Antibody variants against a DUF2188 domain-containing protein

The surface this antibody covers is mostly beta strand, with a stretch of loop and the edge of a helix alongside. It belongs to a DUF2188 domain-containing protein from Thermococci, and it mixes aromatic and aliphatic side chains with charged ones.

Target: MFMAEFKLRFGDRKWYVRRIIEAESLEEAEEKARRYAELMNKGEVTWELSYVIESKRPLIVGDDELKKLA

Starting antibody Fv: VH: QVQLVQSGAEVKKPGASVKVSCKAFGYTFTKNIIHWVRQAPGQGLEWVGWIVPNSGKTNYAQKFQGRVTMTRDTSISTAYMELSRLRSDDTAVYYCAREDVWLMAFDIWGQGTMVTVSS VL: DIQMTQSPSSVSASVGDRVTIACRASESISKDLNWYQQRPGKAPQLLIYAASTLHSGVPSRFSGSGSGTDFTLTINSLQPEDFATYYCQQKFPATYTFGGGTKLEIK

The two are predicted to dock like this:
């Protein structure tokens, strides 16, 4: 299980979100995260991938910062 | 017992480079982020950057972009920070710190490495 | 980037006093604010994370509060070991900013 953090920007406002990624490797998780950022960047909010890291903690369901990547 | 142990003090001349090491003990080195923070004598804390040990991905504070390089060797659980083109105002104690990604805070700090740059 | 302003820069107090230290962010950072204690000659140590949650082993005389732009650290009934410098720190994606610090000195 991997977690990705993204830097978001809209005008002068900046924040972050975190997503859980199911992948077999760090390389696969990073590719999924990059593709996700590319898709989300088609909207009004800018998405930039900060990092991906393997997580040992349980997934926290229902938290916007911990939503599973679809 | 979780700890970070840093390399010893360094004395450098302006224009030189310094490389500080930070060895992790008591936890899985690749499961958390390593940060570097410096503190000039009598001054506050200044964030330098981070490295994700598993991927090697880095991010540097804008002030240090182009002069700092952060690396790691996962086989020996060690992170490195190299600062080039040293100036007298780079004289500081350099800390490594572990970010617990769930706390989003630096829960373990190294003992610090004094780097002195003589003009 | 977000600016962090800490006040006061120093404070003199006696054992048993109550002390409040303030930290202000130039933009809302929700509860993404940490506090660190640094004793003279030592590395910083995590005190509080997420604005108000005490790190493991931190005495209950320490408390943090705030959300958005204005945060406080309160120390009730100061002890000799509490004379140190305190730093707030905000987390922003990919970057971190420390406040300028507050030195707590014995009166």
């Amino acid at each position: 299980m991997f977690m990705a953090e993204f830097k978001l920007r809209f005008g002068d406002r900046k924040w972050y979100v975190r997503r859980i990624i199911e992948a077999e490797s760090l390389e696969e998780a990073e590719e999924k995260a990059r593709r996700y950022a590319e898709l989300m960047n088609k909207g009004e909010v800018t998405w930039e991938l900060s990092y991906v890291i393997e997580s040992k903690r349980p997934l926290i369901v229902g938290d916007d910062e911990l939503k599973k990547l679809a | 017992q979780v700890q970070l142990v840093q390399s010893g003090a360094e004395v450098k001349k302006p224009g030189a480079s310094v490389k500080v090491s930070c060895k992790a003990f008591g936890y899985t080195f690749t499961k958390n982020i390593i940060h570097w923070v410096r503190q000039a004598p009598g001054q506050g804390l200044e964030w330098v950057g981070w490295i994700v040990p598993n991927s090697g991905k880095t991010n540097y504070a804008q002030k240090f972009q182009g002069r700092v390089t952060m690396t790691r060797d996962t086989s020996i659980s060690t992170a490195y920070m190299e600062l080039s083109r040293l100036r007298s105002d780079d004289t500081a104690v350099y800390y490594c710190a572990r970010e617990d990604v769930w706390l989003m805070a630096f829960d373990i700090w190294g003992q610090g490495t004094m780097v002195t740059v003589s003009s | 980037d977000i600016q962090m302003t800490q006040s006061p820069s120093s404070v003199s107090a006696s054992v048993g006093d109550r002390v409040t230290i303030a930290c202000r962010a130039s933009e809302s950072i929700s509860k993404d604010l940490n506090w660190y204690q640094q004793r003279p000659g030592k590395a910083p140590q995590l005190l509080i994370y997420a604005a108000s949650t005490l790190h493991s082993g931190v005495p209950s005389r320490f408390s943090g509060s705030g959300s958005g732009t204005d945060f406080t650290l309160t120390i009730n009934s100061l002890q000799p070991e509490d004379f140190a410098t305190y730093y707030c720190q905000q987390k922003f994606p990919a970057t971190y900013t420390f406040g300028g610090g507050t030195k707590l000195e014995i009166k």

Nothing here is measured in an assay: all structures and effects on binding are a model's predictions. Antibody residues carry a VH or VL label and are numbered sequentially along each chain; unlabelled residues are the target's. Each mutant is compared with the baseline, the best design so far.

(1) Q: Does VH Val101 to Ile with VH Trp102 to Glu raise binding? A: It doesn't; predicted binding drops sharply. In the baseline, VH Val101 rests against Met3 and Ile53, and VH Trp102 against Ser55, Arg57 and Leu66. The mutant cannot be placed reliably. Trading a broad ring for a charge is a plausible cause, but the substitutions are not separated here.

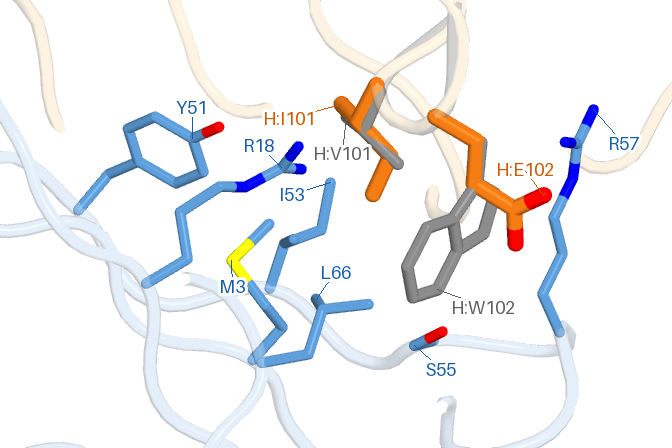
VH Val101 to Ile and VH Trp102 to Glu, overlaid on the baseline pose near Met3 and Arg57, with old side chains gray, new ones orange and target residues blue. Dashes in these pictures mark polar contacts in a single prediction; some don't hold up in repeat predictions, and the text doesn't count them.

(2) Q: Is VH Ser55 to Phe harmful or helpful to the complex? A: Very harmful, the model predicts. The serine only grazes Leu26 and Glu30 on the helix, and the mutant has no dependable pose. There may be too little room for a ring.

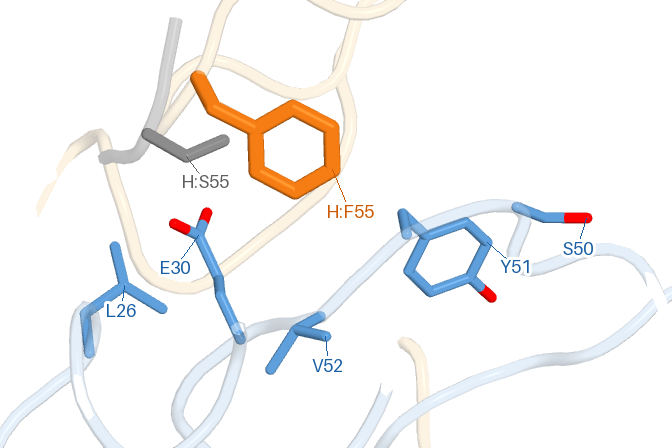
VH Ser55 to Phe, with Leu26 and Glu30.

(3) Q: Does VH Ile33 to Leu strengthen binding? A: Yes, predicted binding strengthens, and this becomes the baseline. Both side chains lie against Tyr51. Leucine branches farther from the backbone, which may fit the ring better, though the contacts show no clear reason for the gain.

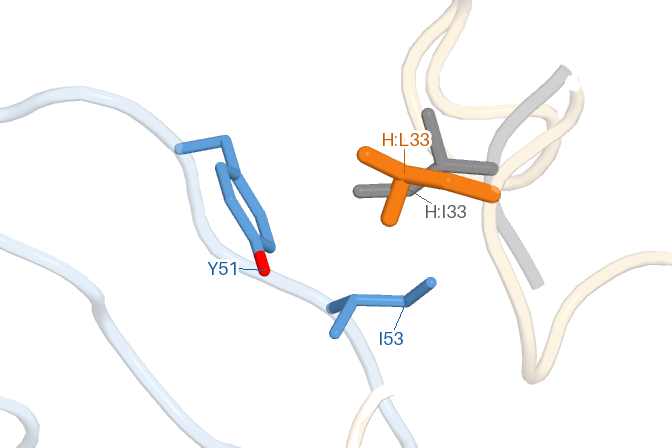
VH Ile33 to Leu, with Tyr51 and Ile53.

(4) Q: Does VH Lys31 to Tyr with VH Asn54 to Val raise binding? A: It doesn't; predicted binding is flat, and the baseline stays. The tyrosine meets Glu54 and Lys56, and the valine adds contact with Ile53, but hydrogen bonds to Glu54, Ser55 and Lys56 disappear. The gains and losses may cancel.

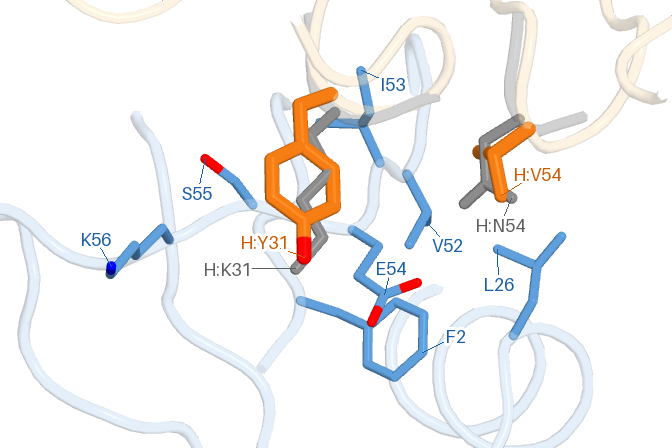
VH Lys31 to Tyr and VH Asn54 to Val, with Leu26, Ile53, Glu54 and Lys56.

(5) Q: Is VL Asp32 to Leu with VL Pro93 to Ala harmful or helpful? A: Harmful, by prediction. Leucine cannot make the aspartate's hydrogen bond to Tyr16. The proline nestles against Lys7, Trp15 and Tyr16, whereas alanine only brushes Lys7 and Lys14. Either loss could matter.

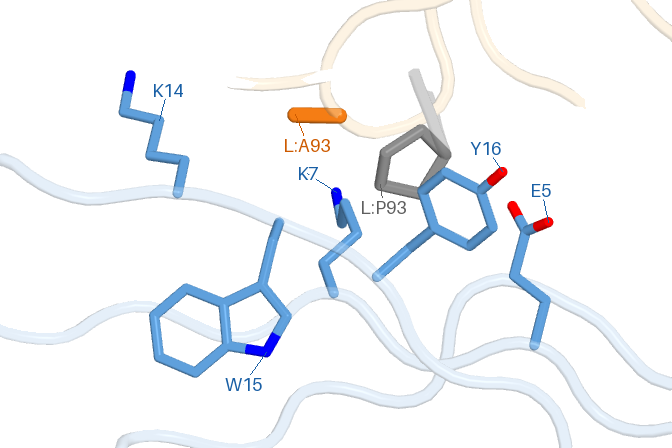
VL Pro93 to Ala, with Lys7, Lys14, Trp15 and Tyr16.

(6) Q: Does VH Trp102 to Glu alone strengthen binding? A: No, predicted binding gets far weaker. The tryptophan spans Met3, Ile20 and the loop from Ser55 to Pro58, hydrogen bonding to Ser55 and the Lys56 backbone. With glutamate, no convincing pose emerges. This substitution could by itself account for mutant 1.

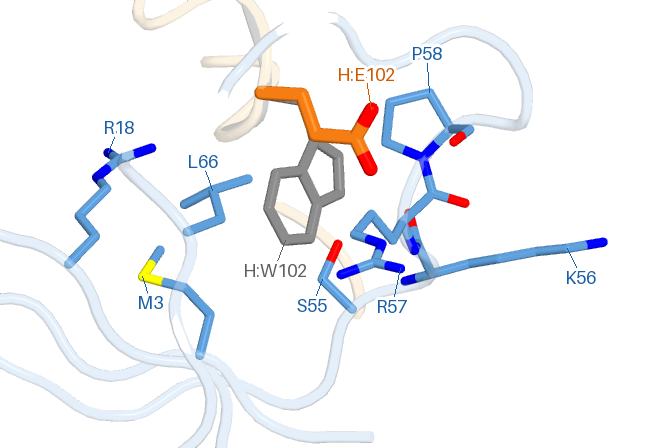
VH Trp102 to Glu, overlaid on the baseline pose near Met3, Ser55, Lys56 and Pro58.

(7) Q: Does VH Met104 to Arg with VL Pro93 to Trp raise binding? A: It does in the model, and both join the baseline. Arginine keeps methionine's contacts with Tyr16 and Arg18 and adds a salt bridge to Glu5 and a hydrogen bond to Tyr16, though it brings positive charge near Arg18. Tryptophan keeps Lys7 and exchanges Trp15 and Tyr16 for Arg9 and Lys14, whose long side chains can lie along a ring. Either substitution could supply the gain.

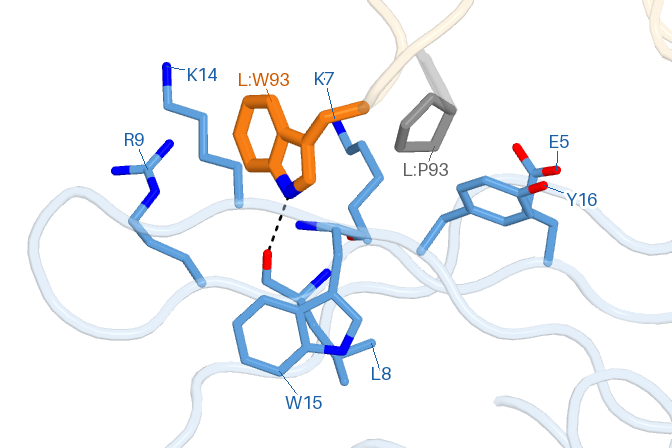
VL Pro93 to Trp, with Lys7, Arg9 and Lys14.

(8) Q: Is VH Val101 to Ala with VH Trp102 to Gln harmful or helpful? A: The prediction is severe harm. Alanine keeps the backbone hydrogen bond to Arg18 but loses Met3. Glutamine offers a hydrogen bond to the Arg57 backbone in place of tryptophan's broad coverage, suggesting that a polar contact cannot replace the ring.

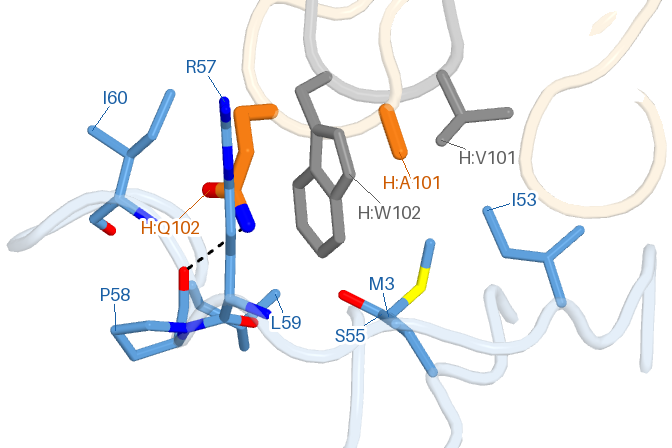
VH Val101 to Ala and VH Trp102 to Gln, with Met3, Ser55 and Arg57.

(9) Q: Does VH Val101 to Ile with VL Trp93 to Leu strengthen binding? A: No, modelled binding gets weaker. Isoleucine retains the backbone bond to Arg18 but loses Met3, while leucine holds Lys14 and gives up Lys7 and Arg9. Thinner packing at either site may be responsible.

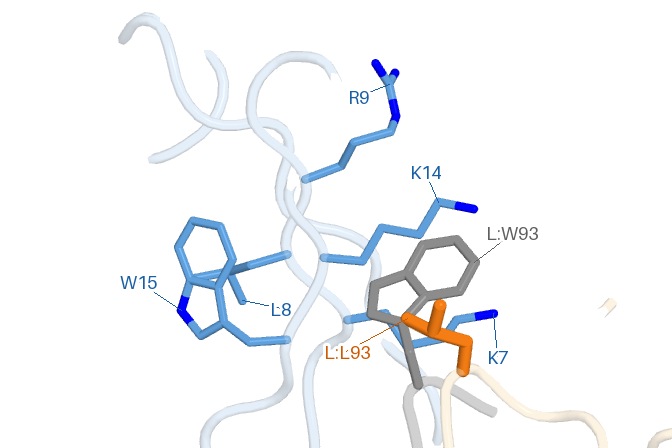
VL Trp93 to Leu, with Lys7, Arg9 and Lys14.

(10) Q: Does VH Trp102 to Met with VH Arg104 to Met raise binding? A: It doesn't; computed binding falls steeply. The ring on the target loop and the arginine paired with Glu5 both go, and the pose becomes uncertain. Earlier baselines carry VH Met104, so suspicion falls mainly on losing the tryptophan.

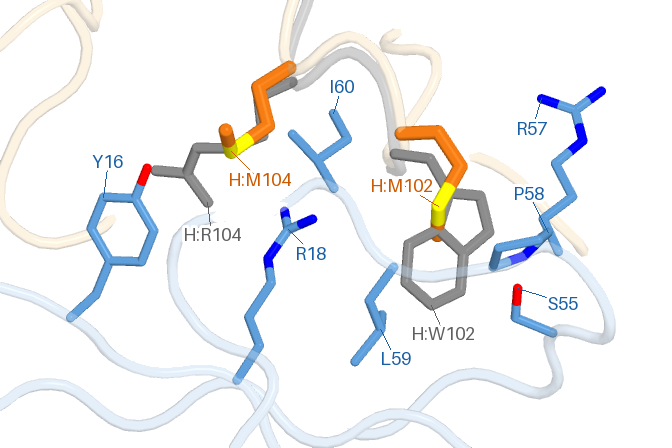
VH Trp102 to Met and VH Arg104 to Met, with Tyr16, Arg18 and Arg57.

(11) Q: Is VH Asn54 to Asp with VL Asp32 to Gly harmful or helpful? A: Harmful, according to the model. The new aspartate still touches Leu26 but sits near Glu54, where like charges may repel. Glycine, lacking a side chain, gives up the contact with Tyr16. Both could contribute.

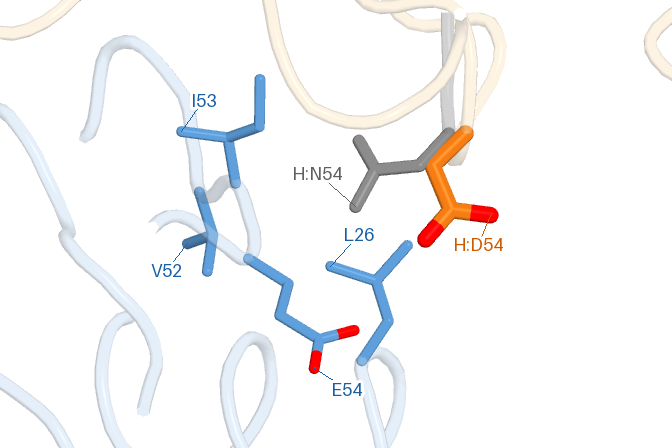
VH Asn54 to Asp, with Leu26 and Glu54.

(12) Q: Does VH Asn54 to Gly with VH Asp100 to Glu strengthen binding? A: Yes, predicted binding improves, and both are carried forward. The contacts do not explain why: glycine touches Leu26 less than asparagine does, and neither acid at VH position 100 steadily engages the target.

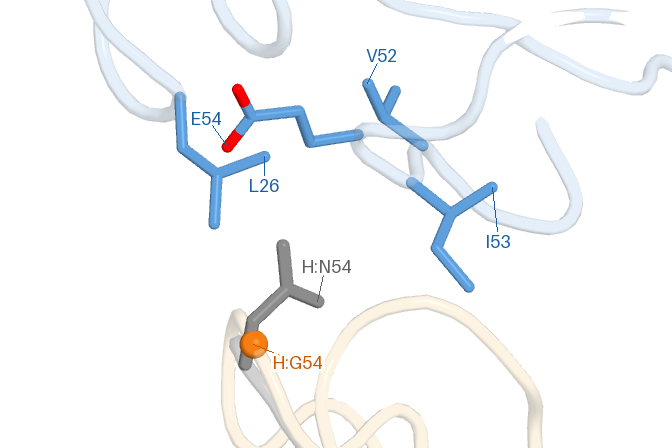
VH Asn54 to Gly, with Leu26 and Glu54.

(13) Q: Does VH Arg104 to Met with VL Trp93 to Gln raise binding? A: It does, by prediction, giving a new baseline. Glutamine keeps Lys7 and Lys14, loses Arg9, and hydrogen bonds to the backbones of Leu8 and Trp15, a natural role for an amide beside strands. Methionine surrenders the Glu5 salt bridge but removes a positive charge near Arg18, and VL Asp32 regains its hydrogen bond to Tyr16. As in mutant 7, the two positions change together, so neither gets sole credit.

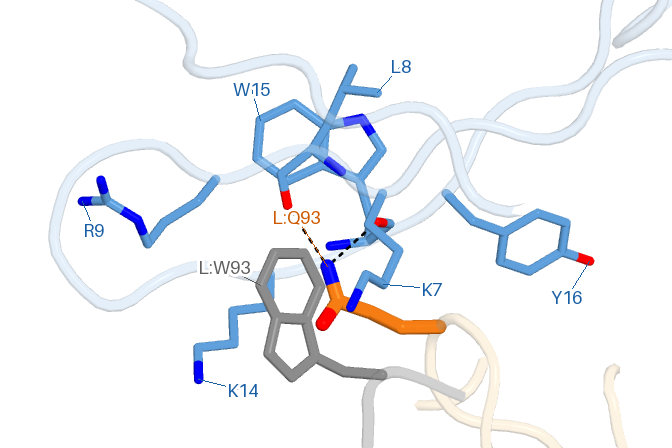
VL Trp93 to Gln, with Lys7, Leu8, Lys14 and Trp15.

(14) Q: Is VL Lys91 to Arg with VL Gln93 to Tyr harmful or helpful? A: It is predicted to be harmful. Arginine preserves the Glu5 salt bridge and swaps contact with Tyr16 for a hydrogen bond to Tyr51. Tyrosine covers much the same patch as glutamine but lacks its bonds to the target backbone, which may be the costlier change.

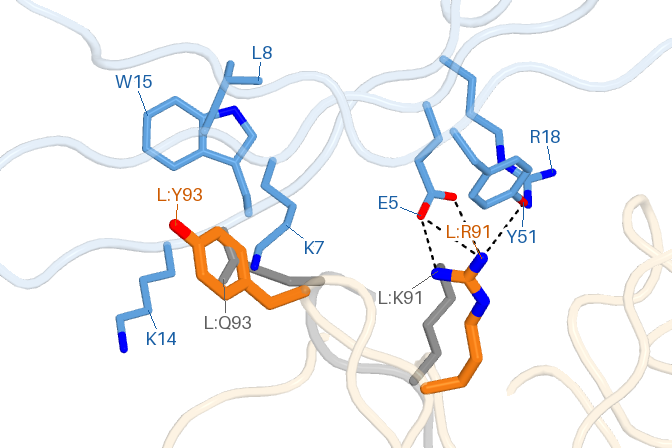
VL Lys91 to Arg and VL Gln93 to Tyr, with Glu5, Leu8, Trp15 and Tyr51.

(15) Q: Does VH Leu33 to Ile with VH Lys57 to Asn strengthen binding? A: No, computed binding weakens. Isoleucine still meets Tyr51 but reverses the favorable substitution of mutant 3. The shorter asparagine loses lysine's hydrogen bond to the Ser50 backbone and only skims Glu30.

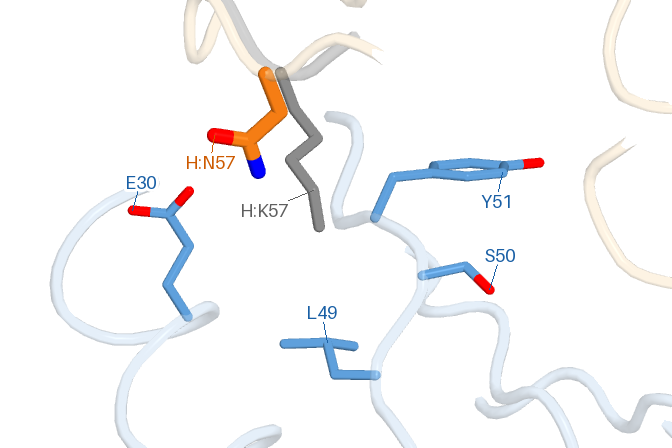
VH Lys57 to Asn, with Glu30 and Ser50.

The best design overall is mutant 13, predicted to bind far better than the start. It carries VH Ile33 to Leu, VH Asn54 to Gly, VH Asp100 to Glu and VL Pro93 to Gln.

Final design: VH: QVQLVQSGAEVKKPGASVKVSCKAFGYTFTKNLIHWVRQAPGQGLEWVGWIVPGSGKTNYAQKFQGRVTMTRDTSISTAYMELSRLRSDDTAVYYCAREEVWLMAFDIWGQGTMVTVSS VL: DIQMTQSPSSVSASVGDRVTIACRASESISKDLNWYQQRPGKAPQLLIYAASTLHSGVPSRFSGSGSGTDFTLTINSLQPEDFATYYCQQKFQATYTFGGGTKLEIK

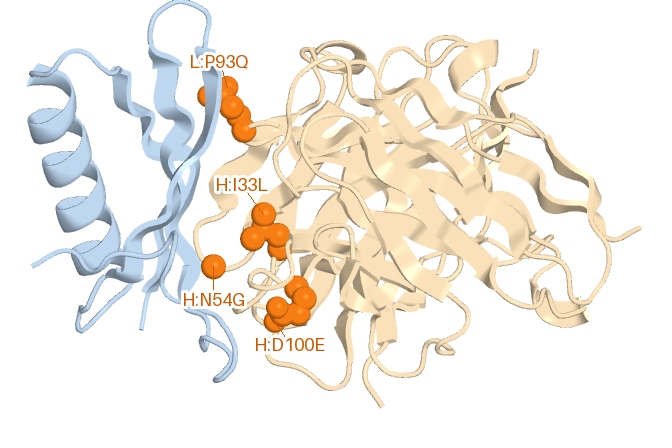
The final complex, with the target pale blue, the antibody pale orange and side chains that differ from the start as orange spheres.

Above all, the predictions favor tryptophan at VH 102, covering Met3 and the loop from Ser55 to Pro58. Around Tyr51 they favor hydrophobic packing, with leucine preferred to isoleucine at VH 33, alongside VH Trp50 and VH Val52.

Evidence elsewhere comes from paired substitutions and is less certain. It favors well-placed polar groups: VL Gln93 bonding to the strand backbone, VL Asp32 to Tyr16, VL Lys91 to Glu5 and VH Lys57 to the Ser50 backbone. The best design also keeps VH Val101 and VH Met104 beside Arg18, and benefits from the VH Gly54 and VH Glu100 pair for unclear reasons. The predictions argue against replacing VH Trp102, putting a bulky ring at VH 55 beside the helix and, more tentatively, placing an acid near the target's Glu54.